User: The target is the hypervirulence associated protein TUDOR domain-containing protein from Sphingobium.

Target sequence: MPDRLHKGMRVRWNWGQGVGRGRIAACFDHQVEYRIEGMQVRRNGSRQNPACLVITDTGSEVLKLWSELSAS

Starting antibody Fv, numbered sequentially along each chain, with H: and L: marking heavy and light residues: VH: QVQLVQSGGEVKKPGASVKVSCKASGYTYDLYELSWVRQAPGQGLEWMGWIIRMFGKTNYEQKFQGRVTMTTDTSTGTAYMELRSLTSDDTAVYYCARKVLGTPVPSTLYGMDVWGQGTTVTVSS VL: DIQLTQSPDSLAVSLGERATINCKSSQSAVAPYSGKNALAWYQQKPGQPPKLLIYWASNRASGVPDRFSGSGSGTDFTLTISSLQAEDVAVYYCQQKYDATYTFGGGTKVDIK

Predicted starting complex, target first:
């Protein structure tokens, strides 16, 4: 797992023409499948690039790879 | 099975505060949004705000901003809603309701699917 | 501010007949990440908390009978009870999430004619 990665860490990501923001709730070093806003979303996590469940600032959720996230 | 159990009814005077508790039982998943919703006698449902248990992040409806405080005690699994400067317009049944955030497949949980039994708060002039 | 308007305010329907409840929003219910409609329907019987019936505009919650269906998109939504039963006497609310906030409709009381 990356050294900076911790539960509750604030992150941002590019989304459409804007920027999403939120906090990391969980991370996975393997493939995971989550139901996100009525959609089935799959991400292939690894120790070097974990799949992160992020709770957005508006109380929604996204599933992103660590490589898609920046510290905010 | 998941249950939300709320504190008992209260009678308050105008100007006082009320603090309602909501305790989750029978459930270990801790990533959820807990909303507080009230209903005045004979009236509809009014959303007051939510708290995300894991982070303590809150979002209050504009009408209640400055008068409401929502908190959680993660060690006991209990959430609290405090409403200050009560008036007779605050007489209502107060509900807590949870919405699970991010569910692993094959879970089917979604929406405000678990509600507390309600707490009646009466503000007598 | 979101306005979520239900119609009618009350409805009387004969047993076995169709009940139709409309919900109209001042703001599109389309969620930014999924493109799905963040619109739910709840049933509330006297002295009870609300019960979730429909989420994402058209998905039935667990244990909800097939006679309940939701439809619509954007700003206009409908709850249909295809064959009203005695236990369906209740008040029905639509609910929208927009940005970080929830709004409930004003409710529709359904009675037996």
């Amino acid at each position: 797992m990356p050294d900076r990665l911790h539960k509750g860490m604030r992150v941002r990501w590019n989304w459409g023409q804007g920027v999403g923001r939120g906090r990391i709730a969980a991370c996975f070093d393997h493939q995971v499948e989550y139901r996100i806003e009525g959609m089935q979303v799959r991400r292939n996590g690894s120790r070097q690039n974990p799949a992160c469940l992020v709770i957005t600032d508006t109380g929604s959720e996204v599933l992103k790879l660590w490589s898609e996230l920046s510290a905010s | 099975q998941v249950q939300l159990v709320q504190s008992g009814g209260e009678v308050k005077k105008p100007g006082a505060s009320v603090k309602v508790s909501c305790k989750a039982s029978g459930y270990t998943y801790d990533l959820y949004e807990l909303s507080w919703v009230r209903q005045a006698p004979g009236q509809g449902l009014e959303w007051m705000g939510w708290i995300i248990r894991m982070f303590g992040k809150t979002n209050y409806e504009q009408k209640f901003q400055g008068r409401v405080t929502m908190t959680t005690d993660t060690s006991t699994g209990t959430a609290y809603m405090e409403l200050r400067s009560l008036t007779s317009d605050d007489t209502a049944v107060y509900y807590c309701a949870r919405k699970v955030l991010g569910t692993p497949v094959p879970s089917t949980l979604y929406g405000m699917d678990v509600w507390g039994q309600g707490t009646t708060v009466t503000v007598s002039s | 501010d979101i306005q979520l308007t239900q119609s009618p305010d009350s409805l009387a329907v004969s047993l076995g007949e169709r009940a139709t409840i409309n919900c109209k929003s001042s703001q599109s219910a389309v969620a930014p990440y999924s493109g799905k409609n963040a619109l739910a329907w709840y049933q509330q019987k006297p002295g009870q908390p609300p019960k979730l019936l429909i989420y994402w505009a058209s998905n039935r919650a667990s244990g909800v009978p097939d006679r309940f269906s939701g439809s619509g998109s954007g700003t206009d939504f409908t709850l249909t009870i295809s064959s009203l039963q005695a236990e369906d006497v209740a008040v029905y609310y639509c609910q929208q999430k927009y940005d970080a906030t929830y709004t409930f409709g004003g409710g529709t009381k359904v009675d037996i004619k």

Expert: All structures and binding outcomes here are computed predictions, with no experimental measurement behind them.

User: Should I expect T to Q at position H:103, D to E at H:113, D to G at L:99 and A to S at L:100 together to boost binding?

Expert: No, expect a steep decline. Originally, H:T103 makes a backbone hydrogen bond with target R35, L:A100 rests against target T58, L:D99 grazes it, and H:D113 has no stable contact. The variant cannot be placed reliably, and no single replacement can be blamed. The starting design remains our reference, the best so far.

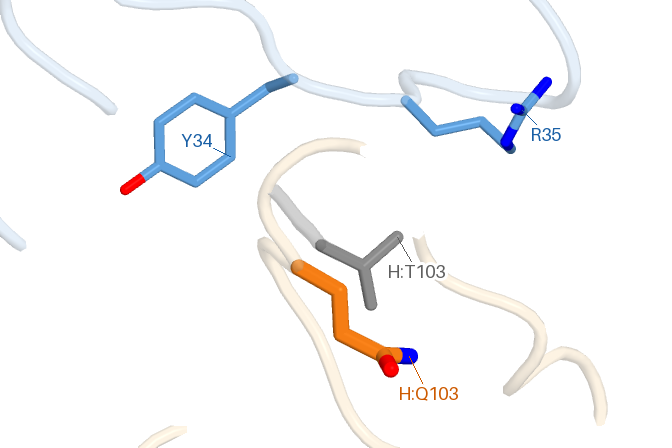
T to Q at position H:103, with the old side chain gray, the new one orange, and target Y34 and R35 blue. Each close-up shows one of several predicted models, with close polar atoms joined by dashes; some don't hold up in repeat predictions, and the text doesn't count them.

User: What's the effect on binding of L to Y at position H:101?

Expert: Strongly negative, by prediction. This CDR-H3 leucine lies against target I55, while the tyrosine variant has no dependable binding position. The larger ring may be hard to accommodate in the loop as it stands.

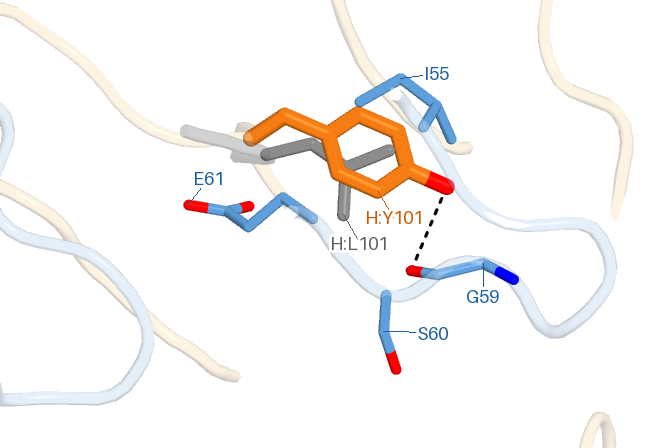
L to Y at position H:101, beside target I55, G59, S60 and E61.

User: Say we engineer in G to T at position H:102. Gain, loss, or no real change?

Expert: A large predicted loss. The glycine backbone hydrogen-bonds to target E61. Threonine instead presses on target Y34, L53 and E61 and bonds to the R35 backbone, while neighbouring H:T103 loses its own bond to R35. Adding a side chain seems to disturb the loop's backbone fit, despite the extra contacts.

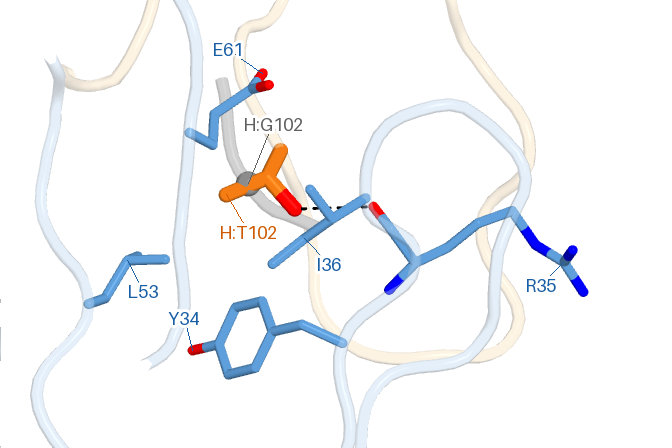
G to T at position H:102, among target Y34, R35, L53 and E61.

User: Should I expect a boost from G to S at position H:102, P to V at H:104, P to A at L:32 and K to R at L:36?

Expert: No, expect a sharp decline. H:S102 keeps the bond to target E61, and H:V104 still meets Y34. L:A32 trades target W15 for a bond to E37, and L:R36 only skims G38, where lysine sat. Nearby, H:V105 loses target E33 and Y34, suggesting a rearranged CDR-H3, though the responsible replacement is unclear.

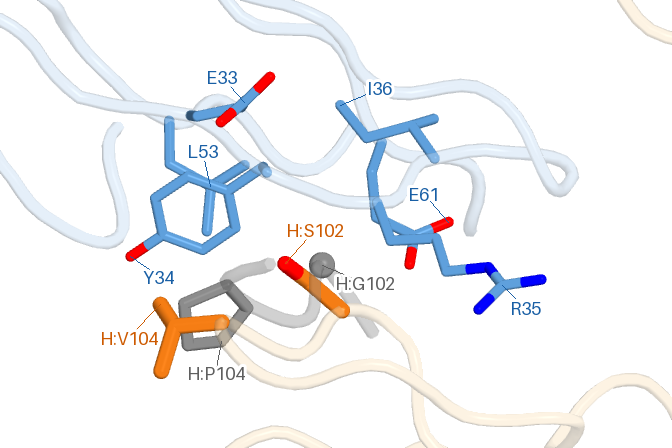
G to S at position H:102 and P to V at H:104, near target E33, Y34, R35 and E61.

User: What does K to Q at position H:57 do to binding?

Expert: Neutral, as modelled. This CDR-H2 lysine leans on target D57, and glutamine hydrogen-bonds to that residue's backbone instead. The positive charge appears dispensable, but the reference keeps lysine.

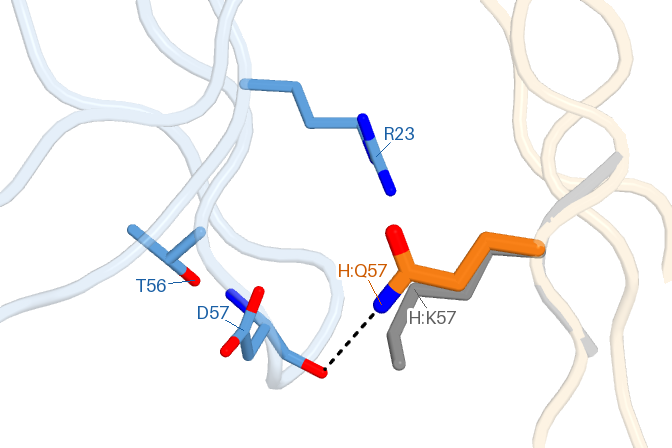
K to Q at position H:57, beside target R23, T56 and D57.

User: Say we try G to R at position H:102. Gain, loss, or no real change?

Expert: A large loss is predicted. Glycine's backbone bond to target E61 gives way to a complex with no reliable arrangement. Together with the threonine result, this suggests the site needs glycine's small size or backbone freedom.

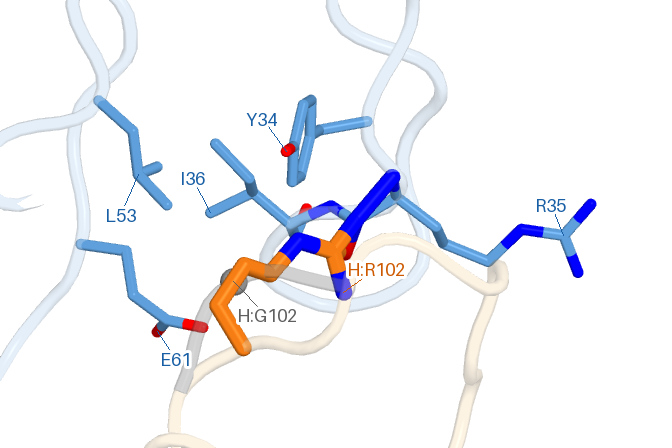
G to R at position H:102, among target Y34, R35, L53 and E61.

User: Should I expect M to F at position H:54 to boost binding?

Expert: No, expect a decline. Methionine in CDR-H2 reaches both target K7 and A25, whereas phenylalanine keeps only K7. A flexible chain probably follows this surface better than a rigid ring.

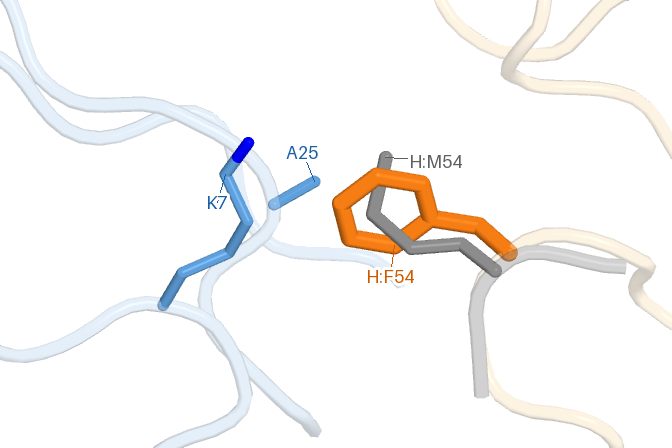
M to F at position H:54, beside target K7 and A25.

User: What's the effect of K to N at position L:36?

Expert: Positive, by prediction. This CDR-L1 lysine rests on target G38, while asparagine hydrogen-bonds to the E37 backbone. L:A31 also gains contact with target E37, and L:Y33 with I36 and E37. The short amide plausibly lets the loop settle closer. This becomes the reference.

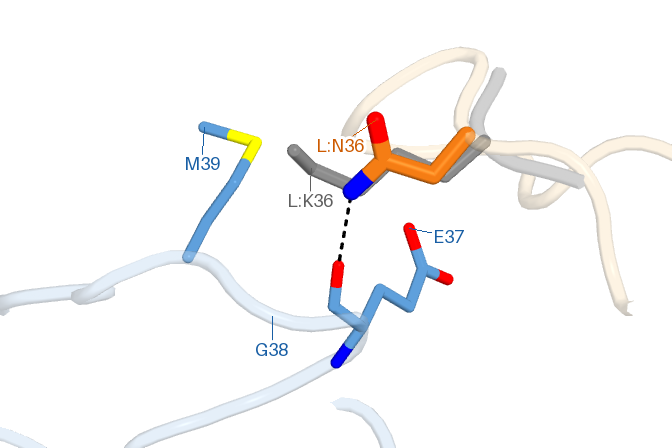
K to N at position L:36, near target E37, G38 and M39.

User: Say we add S to Y at position L:34. Gain, loss, or no real change?

Expert: A predicted gain. In the reference, serine hydrogen-bonds with target E37 and touches M39. Tyrosine spreads over target I36, E37, V41 and V62 and bonds to the L63 backbone. Covering this largely hydrophobic patch apparently outweighs the lost serine bonds, although contacts elsewhere shift too. The replacement is carried forward.

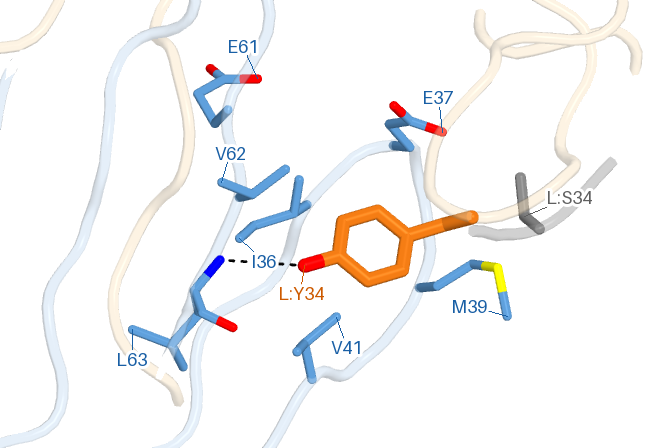
S to Y at position L:34, among target I36, E37, V41, V62 and L63.

User: Should I expect P to E at position L:32 to boost binding?

Expert: No, expect a decline. Both residues hydrogen-bond to target W15 through their backbone, so the contacts leave the difference unexplained. The reference keeps proline.

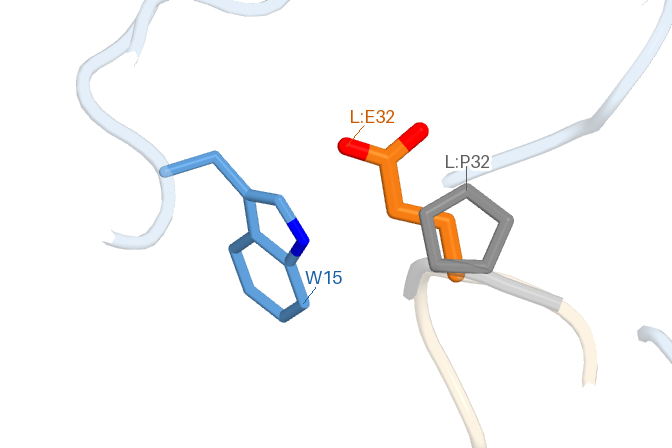
P to E at position L:32, beside target W15.

User: What's the effect on binding of Y to V at position L:33?

Expert: Negative, as modelled. Tyrosine spans target W13, W15, T56, S60 and V62. Of those, valine keeps only W15 and V62, though its backbone bonds to E37. L:Y34 also loses target V62 and L63. The ring likely both covers the tryptophan patch and helps position its neighbour.

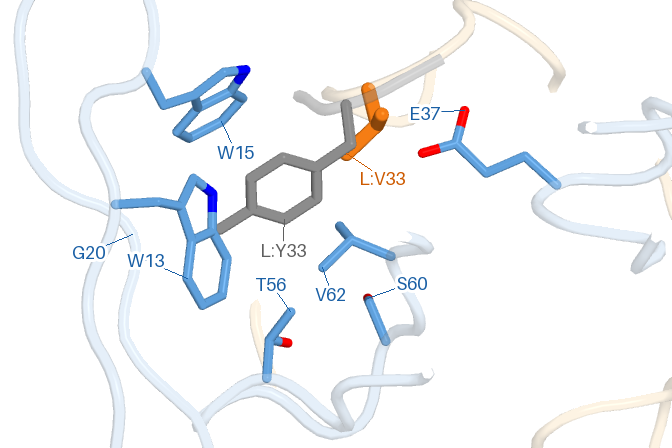
Y to V at position L:33, near target W13, W15, T56 and V62.

User: Say we revisit K to Q at position H:57 on the current reference. Gain, loss, or no real change?

Expert: No real change is predicted. Contact with target D57 again becomes a hydrogen bond to its backbone, apparently an even trade. H:L31 regains target A25, but the reference stands.

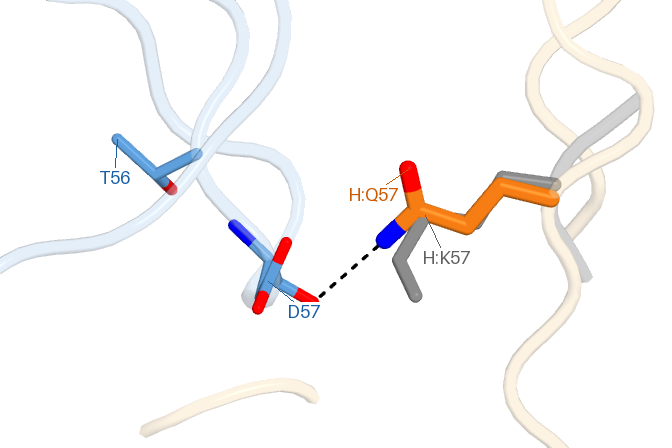
K to Q at position H:57, beside target T56 and D57.

User: Should I expect a boost from combining K to Q at position H:57, L to Y at H:101, T to W at H:103 and P to E at L:32?

Expert: Yes, a boost is predicted, and all four enter the reference. H:W103 exchanges threonine's backbone bond with target R35 for a hydrophobic patch of A26, F28, Y34 and L53. Where leucine touched target E61, H:Y101 covers I55, G59 and E61 and bonds to the G59 backbone. H:Q57 only brushes target D57, and L:E32 lies against W15 instead of bonding to it. H:P104 and H:V105 release target Y34 and E33, respectively.

Tryptophan suits that patch chemically, but no round isolates it. The other three are neutral or harmful alone, so their effects may depend on the surrounding sequence.

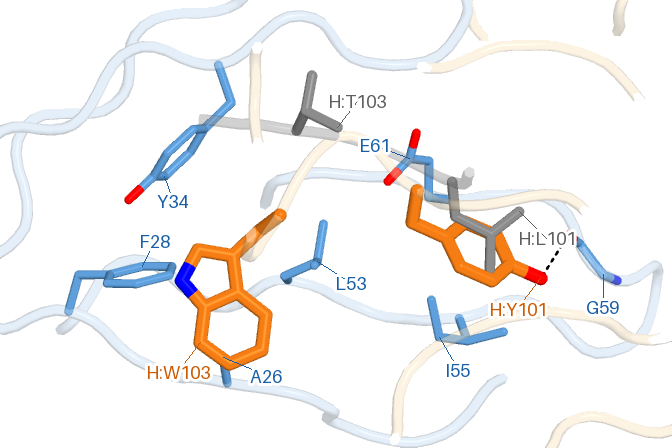
T to W at position H:103 and L to Y at H:101, among target A26, F28, Y34, L53, I55, G59 and E61.

User: What's the effect of K to H at position L:97?

Expert: Strongly negative, by prediction. This CDR-L3 lysine hydrogen-bonds to the target T58 backbone, and with histidine the binding position becomes uncertain. The shorter, mostly neutral ring may be unable to reproduce that bond.

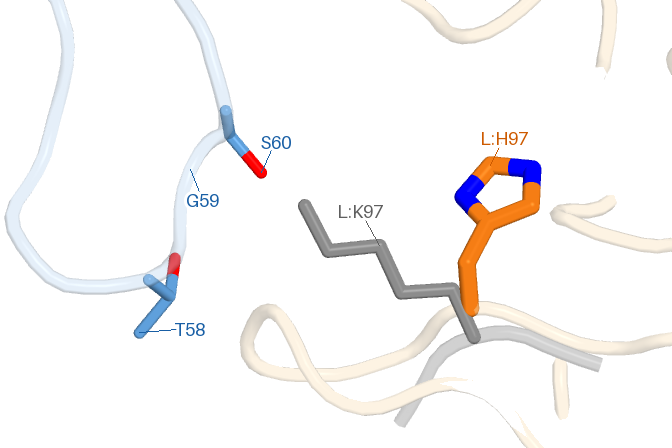
K to H at position L:97, overlaid on the earlier design's pose near target T58, G59 and S60.

User: Say we engineer in A to T at position L:100. Gain, loss, or no real change?

Expert: A large predicted loss. Both residues touch target T58, but the antibody shifts and H:W103 loses target A26, F28 and Y34. The branched side chain may act as a wedge, disrupting another part of the interface.

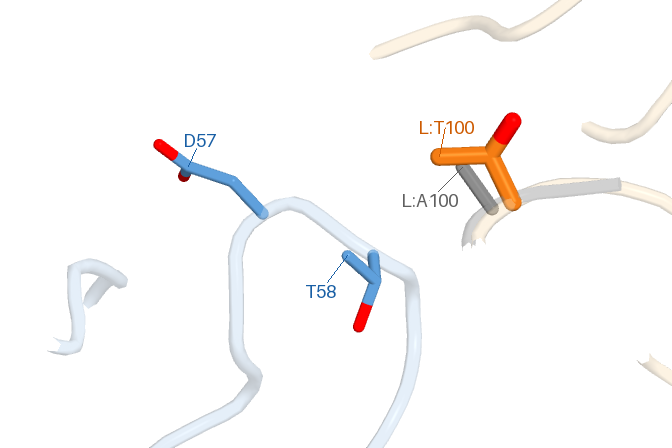
A to T at position L:100, beside target D57 and T58.

User: Should I expect Y to S at position H:110 to boost binding?

Expert: No, expect a decline. Tyrosine only grazes target E37, and serine has no lasting contact, while H:S107 and H:T108 pick up target R35 and E37, respectively. These contacts do not explain the decline, though the ring might support CDR-H3's shape.

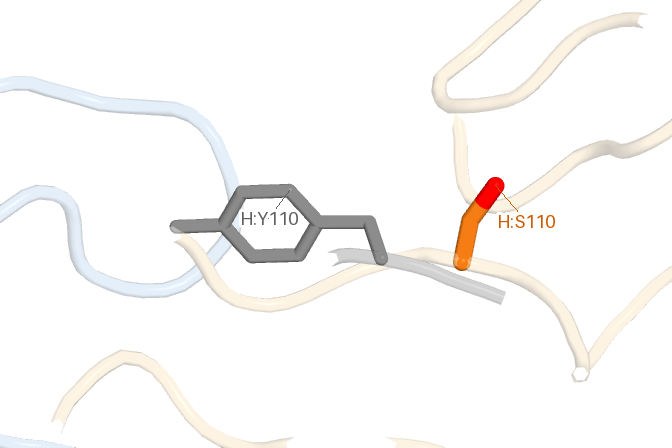
Y to S at position H:110, with the old binder overlaid on the new pose and no target residue near enough to draw.

User: What's the effect of L to N at position H:31?

Expert: Strongly negative, as modelled. This CDR-H1 leucine sits against target A25 and I55, whereas asparagine makes only glancing contact with them and L53. A polar amide is probably a poor match for that hydrophobic surface.

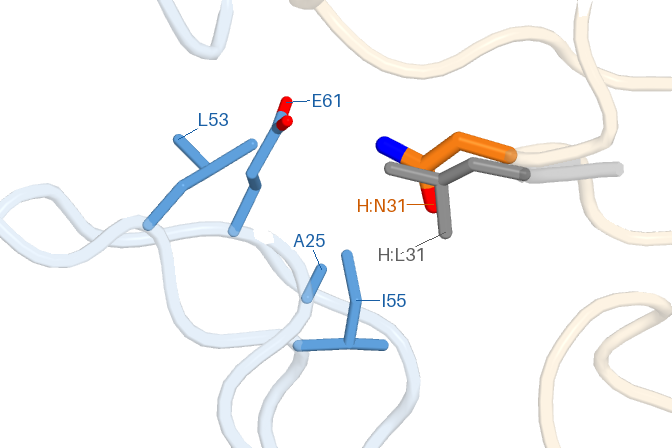
L to N at position H:31, near target A25, L53 and I55.

User: Which design is best overall?

Expert: The reference from round 13, predicted to bind far better than the start. It carries H:Q57, H:Y101, H:W103, L:E32, L:Y34 and L:N36.

Its sequence: VH: QVQLVQSGGEVKKPGASVKVSCKASGYTYDLYELSWVRQAPGQGLEWMGWIIRMFGQTNYEQKFQGRVTMTTDTSTGTAYMELRSLTSDDTAVYYCARKVYGWPVPSTLYGMDVWGQGTTVTVSS VL: DIQLTQSPDSLAVSLGERATINCKSSQSAVAEYYGNNALAWYQQKPGQPPKLLIYWASNRASGVPDRFSGSGSGTDFTLTISSLQAEDVAVYYCQQKYDATYTFGGGTKVDIK

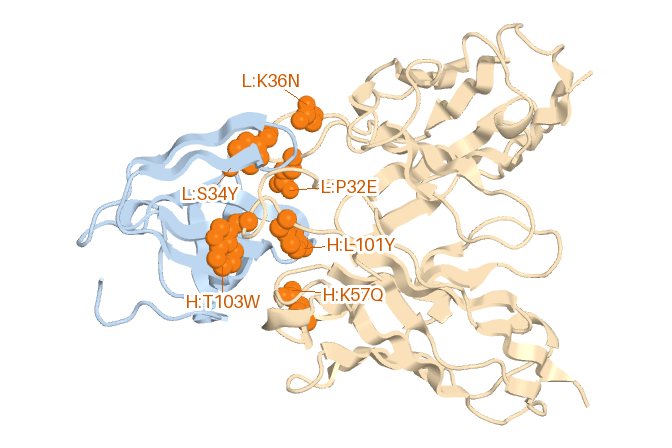
The whole final complex, with the target pale blue, the binder pale orange and side chains that differ from the start as orange spheres.

User: What does this target want from a binder?

Expert: The predictions favor hydrophobic coverage supported by hydrogen bonds to the target backbone. On the light chain, that means aromatic L:Y33 over target W13 and W15, L:Y34 over I36 and V41, a short amide at L:36 beside E37 and G38, and lysine at L:97 reaching T58.

On the heavy chain, they favor leucine at H:31 and flexible methionine at H:54 around target A25. H:Y101 and H:W103 extend coverage from target I55 to F28, but have support only in combination with H:Q57 and L:E32. H:W50 and H:F55 also line the interface, though neither is varied, and H:57 accepts lysine or glutamine.

They also favor keeping glycine at H:102, alanine at L:100 and tyrosine at H:110. Avoid added bulk at those two small positions, a polar residue at H:31, rings at H:54 or L:97, and shrinking L:Y33.